The target was a DUF86 domain-containing protein from Cyanobacteriota.

Target sequence: MNRDPFYLLDIAQNAQDIINFVQDMDEATFLTDLKAQKAILYSITIIGEPTKKLSTQLRQQNPHIPWRQIAGMRDKCVHNYRQIDLSQVWEITQTSIPELLEDIKLLLSVQEEQQE

Starting minibinder sequence: QPPPPGGTPEMRRDIRRLKQLLPDLTPESPIYRRFFRLAMEKYMGQPSDDPADMRAVYDAADLDADQ

In silico complex, binder last:
Amino acid sequence: MNRDPFYLLDIAQNAQDIINFVQDMDEATFLTDLKAQKAILYSITIIGEPTKKLSTQLRQQNPHIPWRQIAGMRDKCVHNYRQIDLSQVWEITQTSIPELLEDIKLLLSVQEEQQE
Amino acid sequence: QPPPPGGTPEMRRDIRRLKQLLPDLTPESPIYRRFFRLAMEKYMGQPSDDPADMRAVYDAADLDADQ
Repeated sequence: MNRDPFYLLDIAQNAQDIINFVQDMDEATFLTDLKAQKAILYSITIIGEPTKKLSTQLRQQNPHIPWRQIAGMRDKCVHNYRQIDLSQVWEITQTSIPELLEDIKLLLSVQEEQQE
Repeated sequence: QPPPPGGTPEMRRDIRRLKQLLPDLTPESPIYRRFFRLAMEKYMGQPSDDPADMRAVYDAADLDADQ
């Protein structure tokens, strides 16, 4: 059975959680808030697996969505020595995450046979 | 063995999240039918899309257990 709707919902919920965490925060506050940093990096990390589990058909039919970059967002945030690039994390919350959420909402809203 | 019409707590949670994400969702939306079938398979062991069950769980997801 095609499980794409479950994976899409999981991605969207995590993206929404990130947006909620930062909506009343600026970068300066984020850089000093250890709890927010850990919560957001966790949510970014767990977006990767459901993105990789989406069907090939769904991804091929929506090539404008940067699936590979979405699945690898965590890797962009972690340097070779397990150092977290907090500026990159912040940038992802402000750019990639809102765009991802809107893309996923559109996919969920537009029910087409090819999403199977 | 599965017990619509209100569904399981897990079904109601998942469907409530879908409804919050998609405010224009209706019980007749094709994405809801697909999601409902997947939820039935996951939580009840067999996919189903009986329209009466879909409507009942859709309505129950907005409300907690009986008031």

Every structure and binding outcome described here was predicted by computation, and none was measured.

## Mutant 1: R17E, R34A, F35Y

In the starting binder, R17 on helix 1 grazed target L9 and Q13. On helix 2, R34 lay against target P5 and Q115 and hydrogen-bonded to Q111, while F35 rested on target F6 and L9.

The mutant was predicted to bind more weakly, so the starting design remained the incumbent. No reliable arrangement of the complex emerged. Losing a hydrogen bond or pushing a hydroxyl into a nonpolar contact might have hurt, but the changes could not be separated.

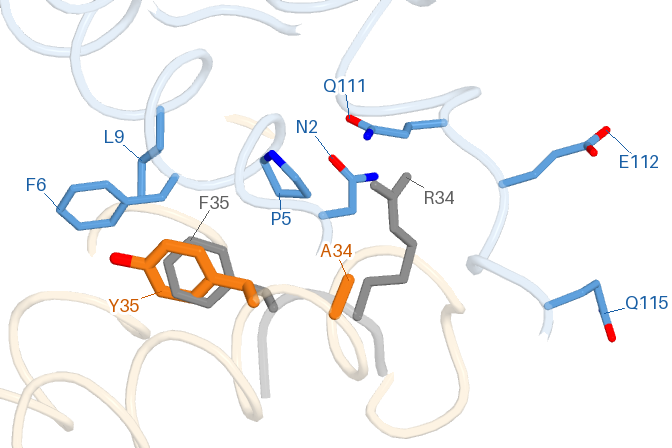
R34A and F35Y near target P5, F6, L9 and Q111, with old side chains in gray, new ones in orange and target residues in blue. Each close-up shows one of several predicted models, with close polar atoms joined by dashes; only those that persist from model to model count as bonds in the text.

## Mutant 2: L22M, P30L, A39I

The binder's loop residue L22 touched target L108. On helix 2, P30 had no consistent partner and A39 only brushed target F6.

Predicted affinity fell, and the changes were dropped. The binder's placement was too uncertain to read contacts from. One possibility was that isoleucine, which branches close to the backbone, fitted poorly beside target F6.

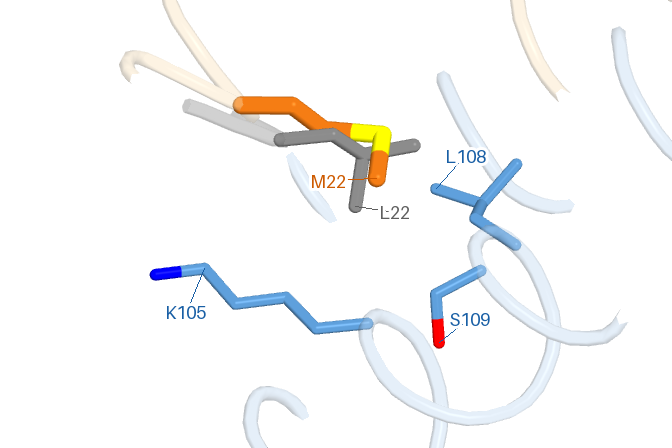
L22M beside target K105, L108 and S109.

## Mutant 3: L18F, I31M, L38F

All three changes exchanged one hydrophobic side chain for another. Binder L18 on helix 1 met target L9; on helix 2, I31 met target P5, and L38 lay across target M1, R3, P5 and F6.

The combination was predicted to be harmful, and the incumbent stayed. The complex could not be modelled dependably, perhaps because rigid aromatic rings needed more room than the leucines had occupied.

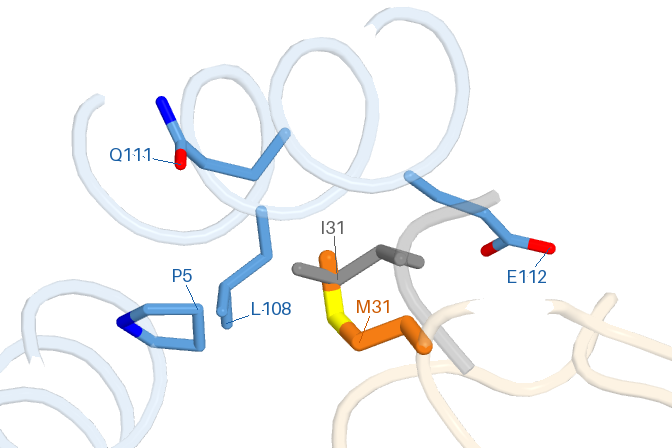
I31M among target P5, L108, Q111 and E112.

## Mutant 4: L22F, R34E, E41R

The loop leucine touching target L108 became aromatic, and two charges on binder helix 2 were reversed. R34 had contacted target P5, Q111 and Q115, and E41 had formed a salt bridge with target R3.

This mutant was predicted to bind more tightly and became the incumbent. F22 reached target K105 as well as L108, E34 lay against target E112, and R41 touched target M1. Elsewhere, binder D14 gained target L9, R17 formed a salt bridge with target D10, I31 traded target P5 for S109, and L38 lost target M1 and R3. Such scattered differences suggested that the binder had settled differently, and no single change could be credited.

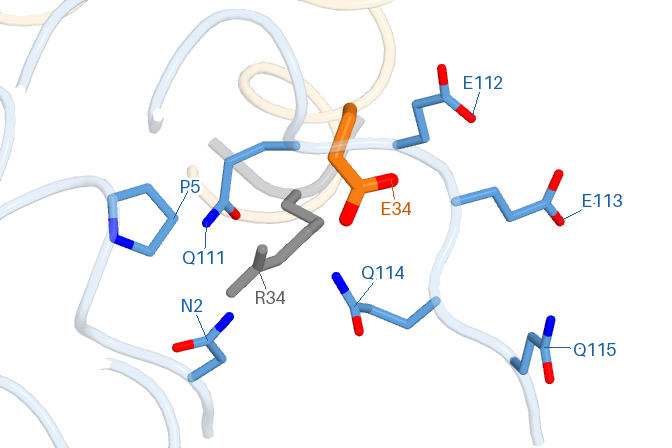
R34E near target P5, Q111, E112 and Q115.

## Mutant 5: L21F, I31L, A39Y

Binder L21 on helix 1 sat against target A12, with a backbone hydrogen bond to target K105. On helix 2, I31 touched target S109 and A39 touched target F6.

Predicted affinity fell steeply, and mutant 4 remained the incumbent. With no trustworthy model of the complex, crowding by the two new rings was only a plausible guess.

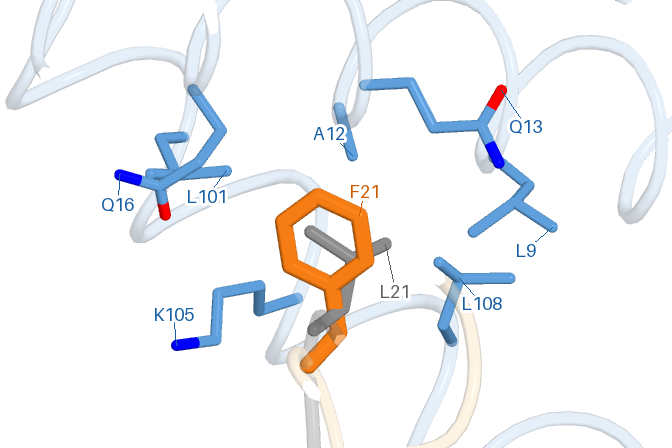
L21F near target L9, A12, K105 and L108.

## Mutant 6: L38Y

This single change on binder helix 2 put a large ring with a hydroxyl in place of the leucine resting on target P5 and F6.

The mutant was predicted to bind far more weakly and was set aside. It found no convincing position on the target. The loss belonged to position 38 alone, where tyrosine was probably too bulky.

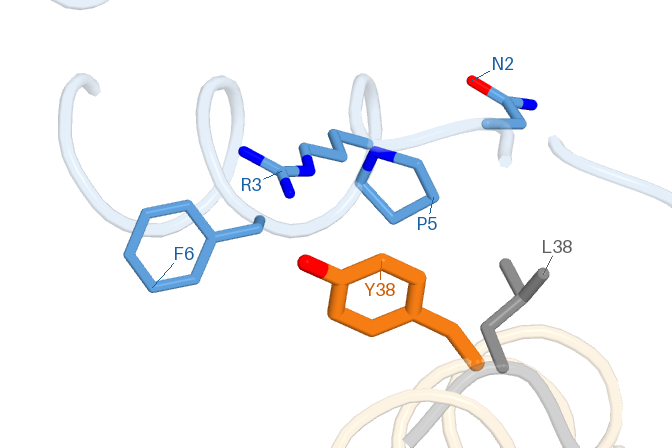
L38Y beside target R3, P5 and F6.

## Mutant 7: L38A

The same binder leucine, in contact with target P5 and F6, was shortened to alanine.

Predicted affinity rose sharply, and L38A was carried into the new incumbent. A38 kept target F6 but no longer reached P5. Together with the tyrosine result, this suggested a tight space in which even leucine was an obstacle. A methyl group may have let the helix sit more comfortably, and alanine also favors helical structure.

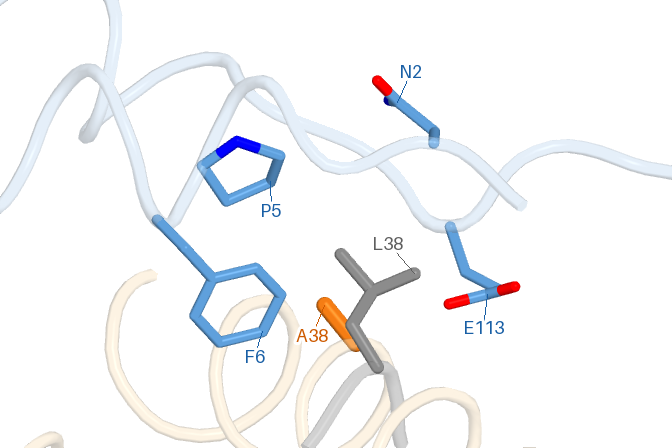
L38A beside target N2, P5 and F6.

## Mutant 8: D14L, F35Y, A39T

All three binder residues touched target F6. D14 on helix 1 also met target L9, and F35, a turn from A39 on helix 2, also covered target P5 and L9.

The set was predicted to be very harmful and was not kept. The bound arrangement was unresolved. Both new helix 2 residues carried hydroxyls, which may have been costly to bury against this nonpolar patch.

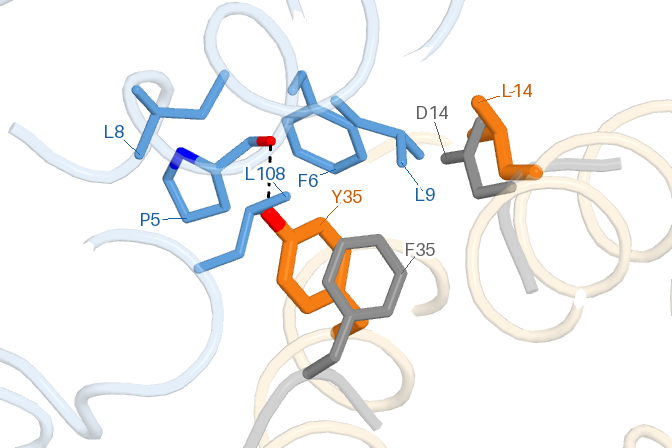
F35Y and D14L around target P5, F6 and L9.

## Mutant 9: F22L, I31A, R41E

Two binder positions returned to their starting residues: F22 in the loop had touched target K105 and L108, and R41 on helix 2 had touched target M1. Earlier in that helix, I31 had rested on target S109.

The modelled interface improved, making this mutant the incumbent. L22 contacted target K105, L108 and S109, while A31 and E41 kept their predecessors' partners. Binder L18 gained target L108, although the R17 salt bridge to target D10 and the L21 hydrogen bond to target K105 disappeared. Smaller side chains may have allowed closer nonpolar packing that outweighed those losses.

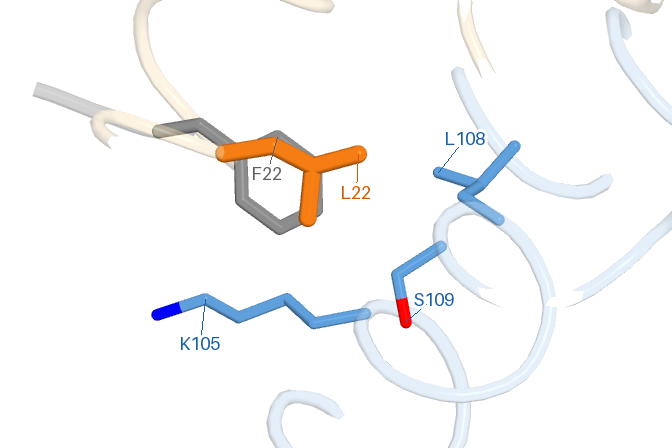
F22L beside target K105, L108 and S109.

## Mutant 10: R17D, L18M, E41V

On binder helix 1, R17 lay along target L9, and L18 bridged target L9 and L108. E41 on helix 2 touched target M1.

Binding was predicted to be much weaker, so mutant 9 stayed in place. The new contacts could not be established. Aspartate at 17 might have been repelled by target D10, and flexible methionine might have replaced leucine poorly.

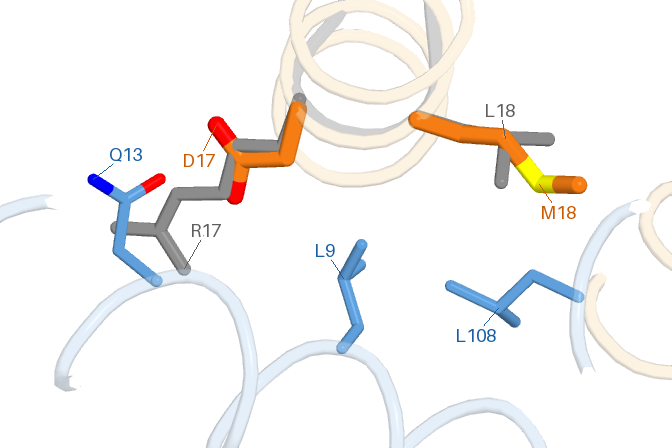
R17D and L18M, overlaid on the incumbent's pose, near target L9, Q13 and L108.

## Mutant 11: E34R, A38L, K42Q

On binder helix 2, E34 touched target Q111 and the like-charged E112 and hydrogen-bonded to Q115. A38 and K42 both touched target F6.

The modelled interface deteriorated, and the incumbent held. Yet R34 met target E112 and hydrogen-bonded to the backbone of target L108, L38 regained target P5, and Q42 touched target M1 and F6 while hydrogen-bonding to R3. These contacts did not explain the loss; given mutant 7, renewed bulk at 38 was the likeliest cause.

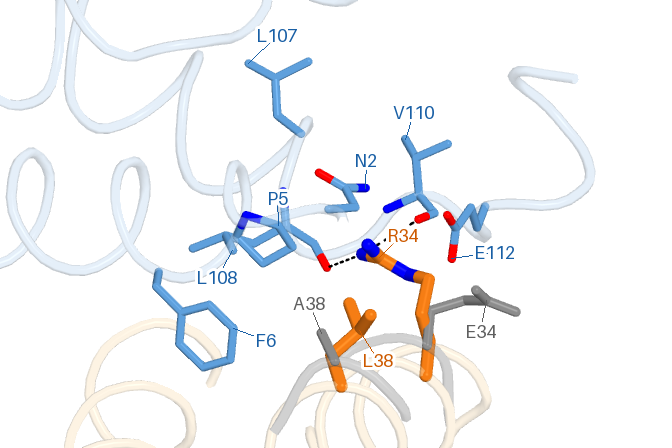
E34R and A38L near target P5, F6, L108 and E112.

## Mutant 12: T8M, L22F, K42A

In the binder's loops, T8 had no lasting target contact and L22 lay against target K105, L108 and S109. K42 on helix 2 flanked target F6.

Predicted affinity fell a long way, and nothing was retained. M8 still lacked a partner, A42 kept target F6, and F22 lost target S109. Binder L18 lost target L108, while P3 gained target R3 and F6 and R17 gained target Q13. Phenylalanine may have held L18 away from L108, mirroring mutant 9, but its presence in mutant 4 argued against blaming it alone.

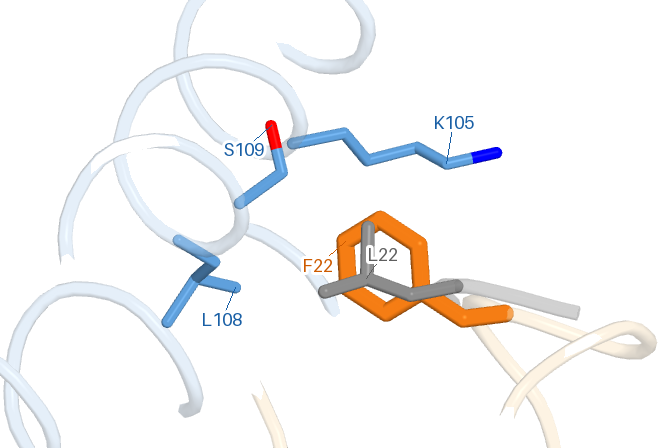
L22F beside target K105, L108 and S109.

## Mutant 13: R33A, A39M, Y43H

Along binder helix 2, R33 skimmed target E112, A39 sat on target F6, and Y43 just reached that same ring.

The mutant was predicted to bind more weakly and was discarded. M39 still touched target F6, but A33 and H43 had no stable partners. Either extra bulk at 39 or the loss of peripheral contacts could have been responsible.

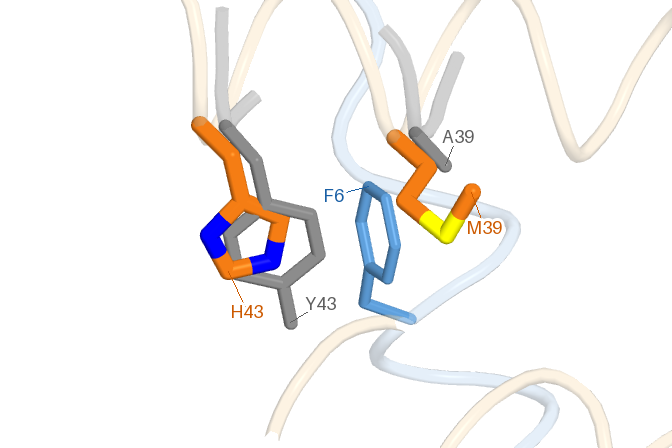
A39M and Y43H near target F6.

## Mutant 14: A31Q, E41R, A52E

On binder helix 2, A31 touched target S109 and E41 touched target M1. A52 on helix 3 made no regular contact.

The modelled interface deteriorated badly, leaving the incumbent unchanged. Q31 only grazed target L108, S109 and Q111, and binder E34 lost its packing against Q111. R41 kept target M1, and E52 remained uninvolved. The longer, polar glutamine may have fitted poorly, though its effect was not isolated.

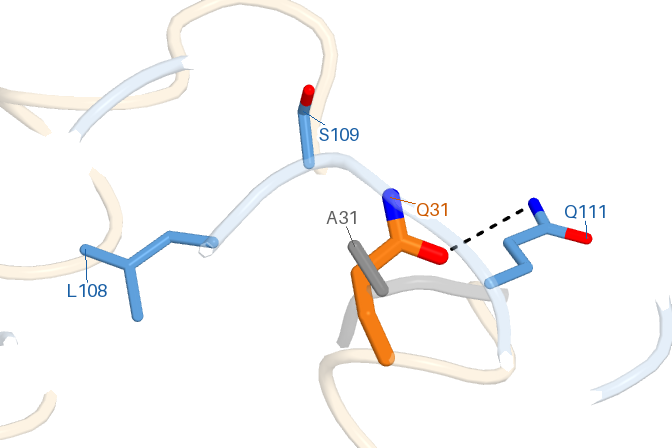
A31Q beside target L108, S109 and Q111.

## Mutant 15: D14Y, L21W, L22M

On binder helix 1, D14 contacted target F6 and L9, and L21 contacted target A12. Loop residue L22 met target K105, L108 and S109.

These changes were predicted to be strongly harmful and were rejected. No dependable binding geometry was found. Two large rings on one face of helix 1 may have kept it from seating.

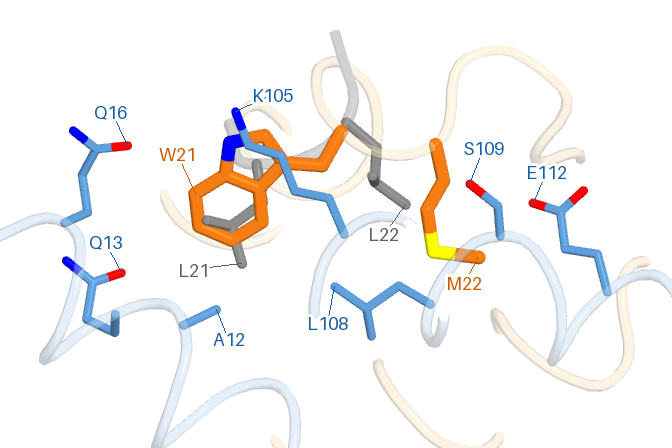
L21W and L22M near target A12, K105, L108 and S109.

## Mutant 16: E41F

The helix 2 glutamate touching target M1 became phenylalanine.

Predicted affinity fell, and the incumbent kept E41. F41 touched target R3 as well as M1, and binder R17 gained target Q13, so the contacts offered no clear explanation. A charged side chain may have suited this site near the target's N-terminus better than a nonpolar ring.

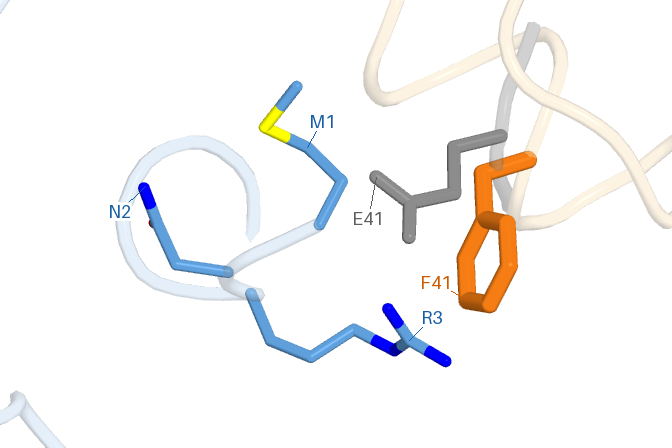
E41F beside target M1, N2 and R3.

## What the predictions favored

The best design was mutant 9, which was predicted to bind far more tightly than the start and had a confidently modelled interface. Its net changes were I31A, R34E and L38A.

Final sequence: QPPPPGGTPEMRRDIRRLKQLLPDLTPESPAYREFFRAAMEKYMGQPSDDPADMRAVYDAADLDADQ

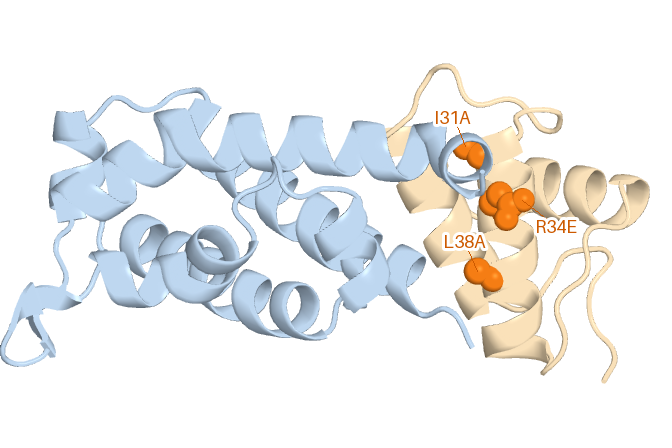
The final complex, with the target in pale blue, the binder in pale orange and the side chains that differ from the start as orange spheres.

The predictions favored a hydrophobic binder face of modest bulk. Leucines at 18, 21 and 22 together covered target L9, A12, K105, L108 and S109, and F35 covered target P5, F6 and L9. Alanine was favored at 31, against target S109, and at 38 and 39, against target F6. The case for a small side chain was firmest at 38, where single changes tested it.

Charged binder residues completed the interface: D14 and R17 by target L9, E41 by target M1, K42 by target F6, and E34 hydrogen-bonding to target Q115 despite the nearby negative charge of E112.

The clearest things to avoid were bulk at 38 and phenylalanine at 41. Aromatic rings at 14, 18 or 21, tyrosine at 35, glutamine at 31 and larger residues at 39 also appeared disfavored, though only in combination with other changes. Overall, the predictions favored an uncrowded fit around target F6, L9 and L108 over added contacts from larger side chains.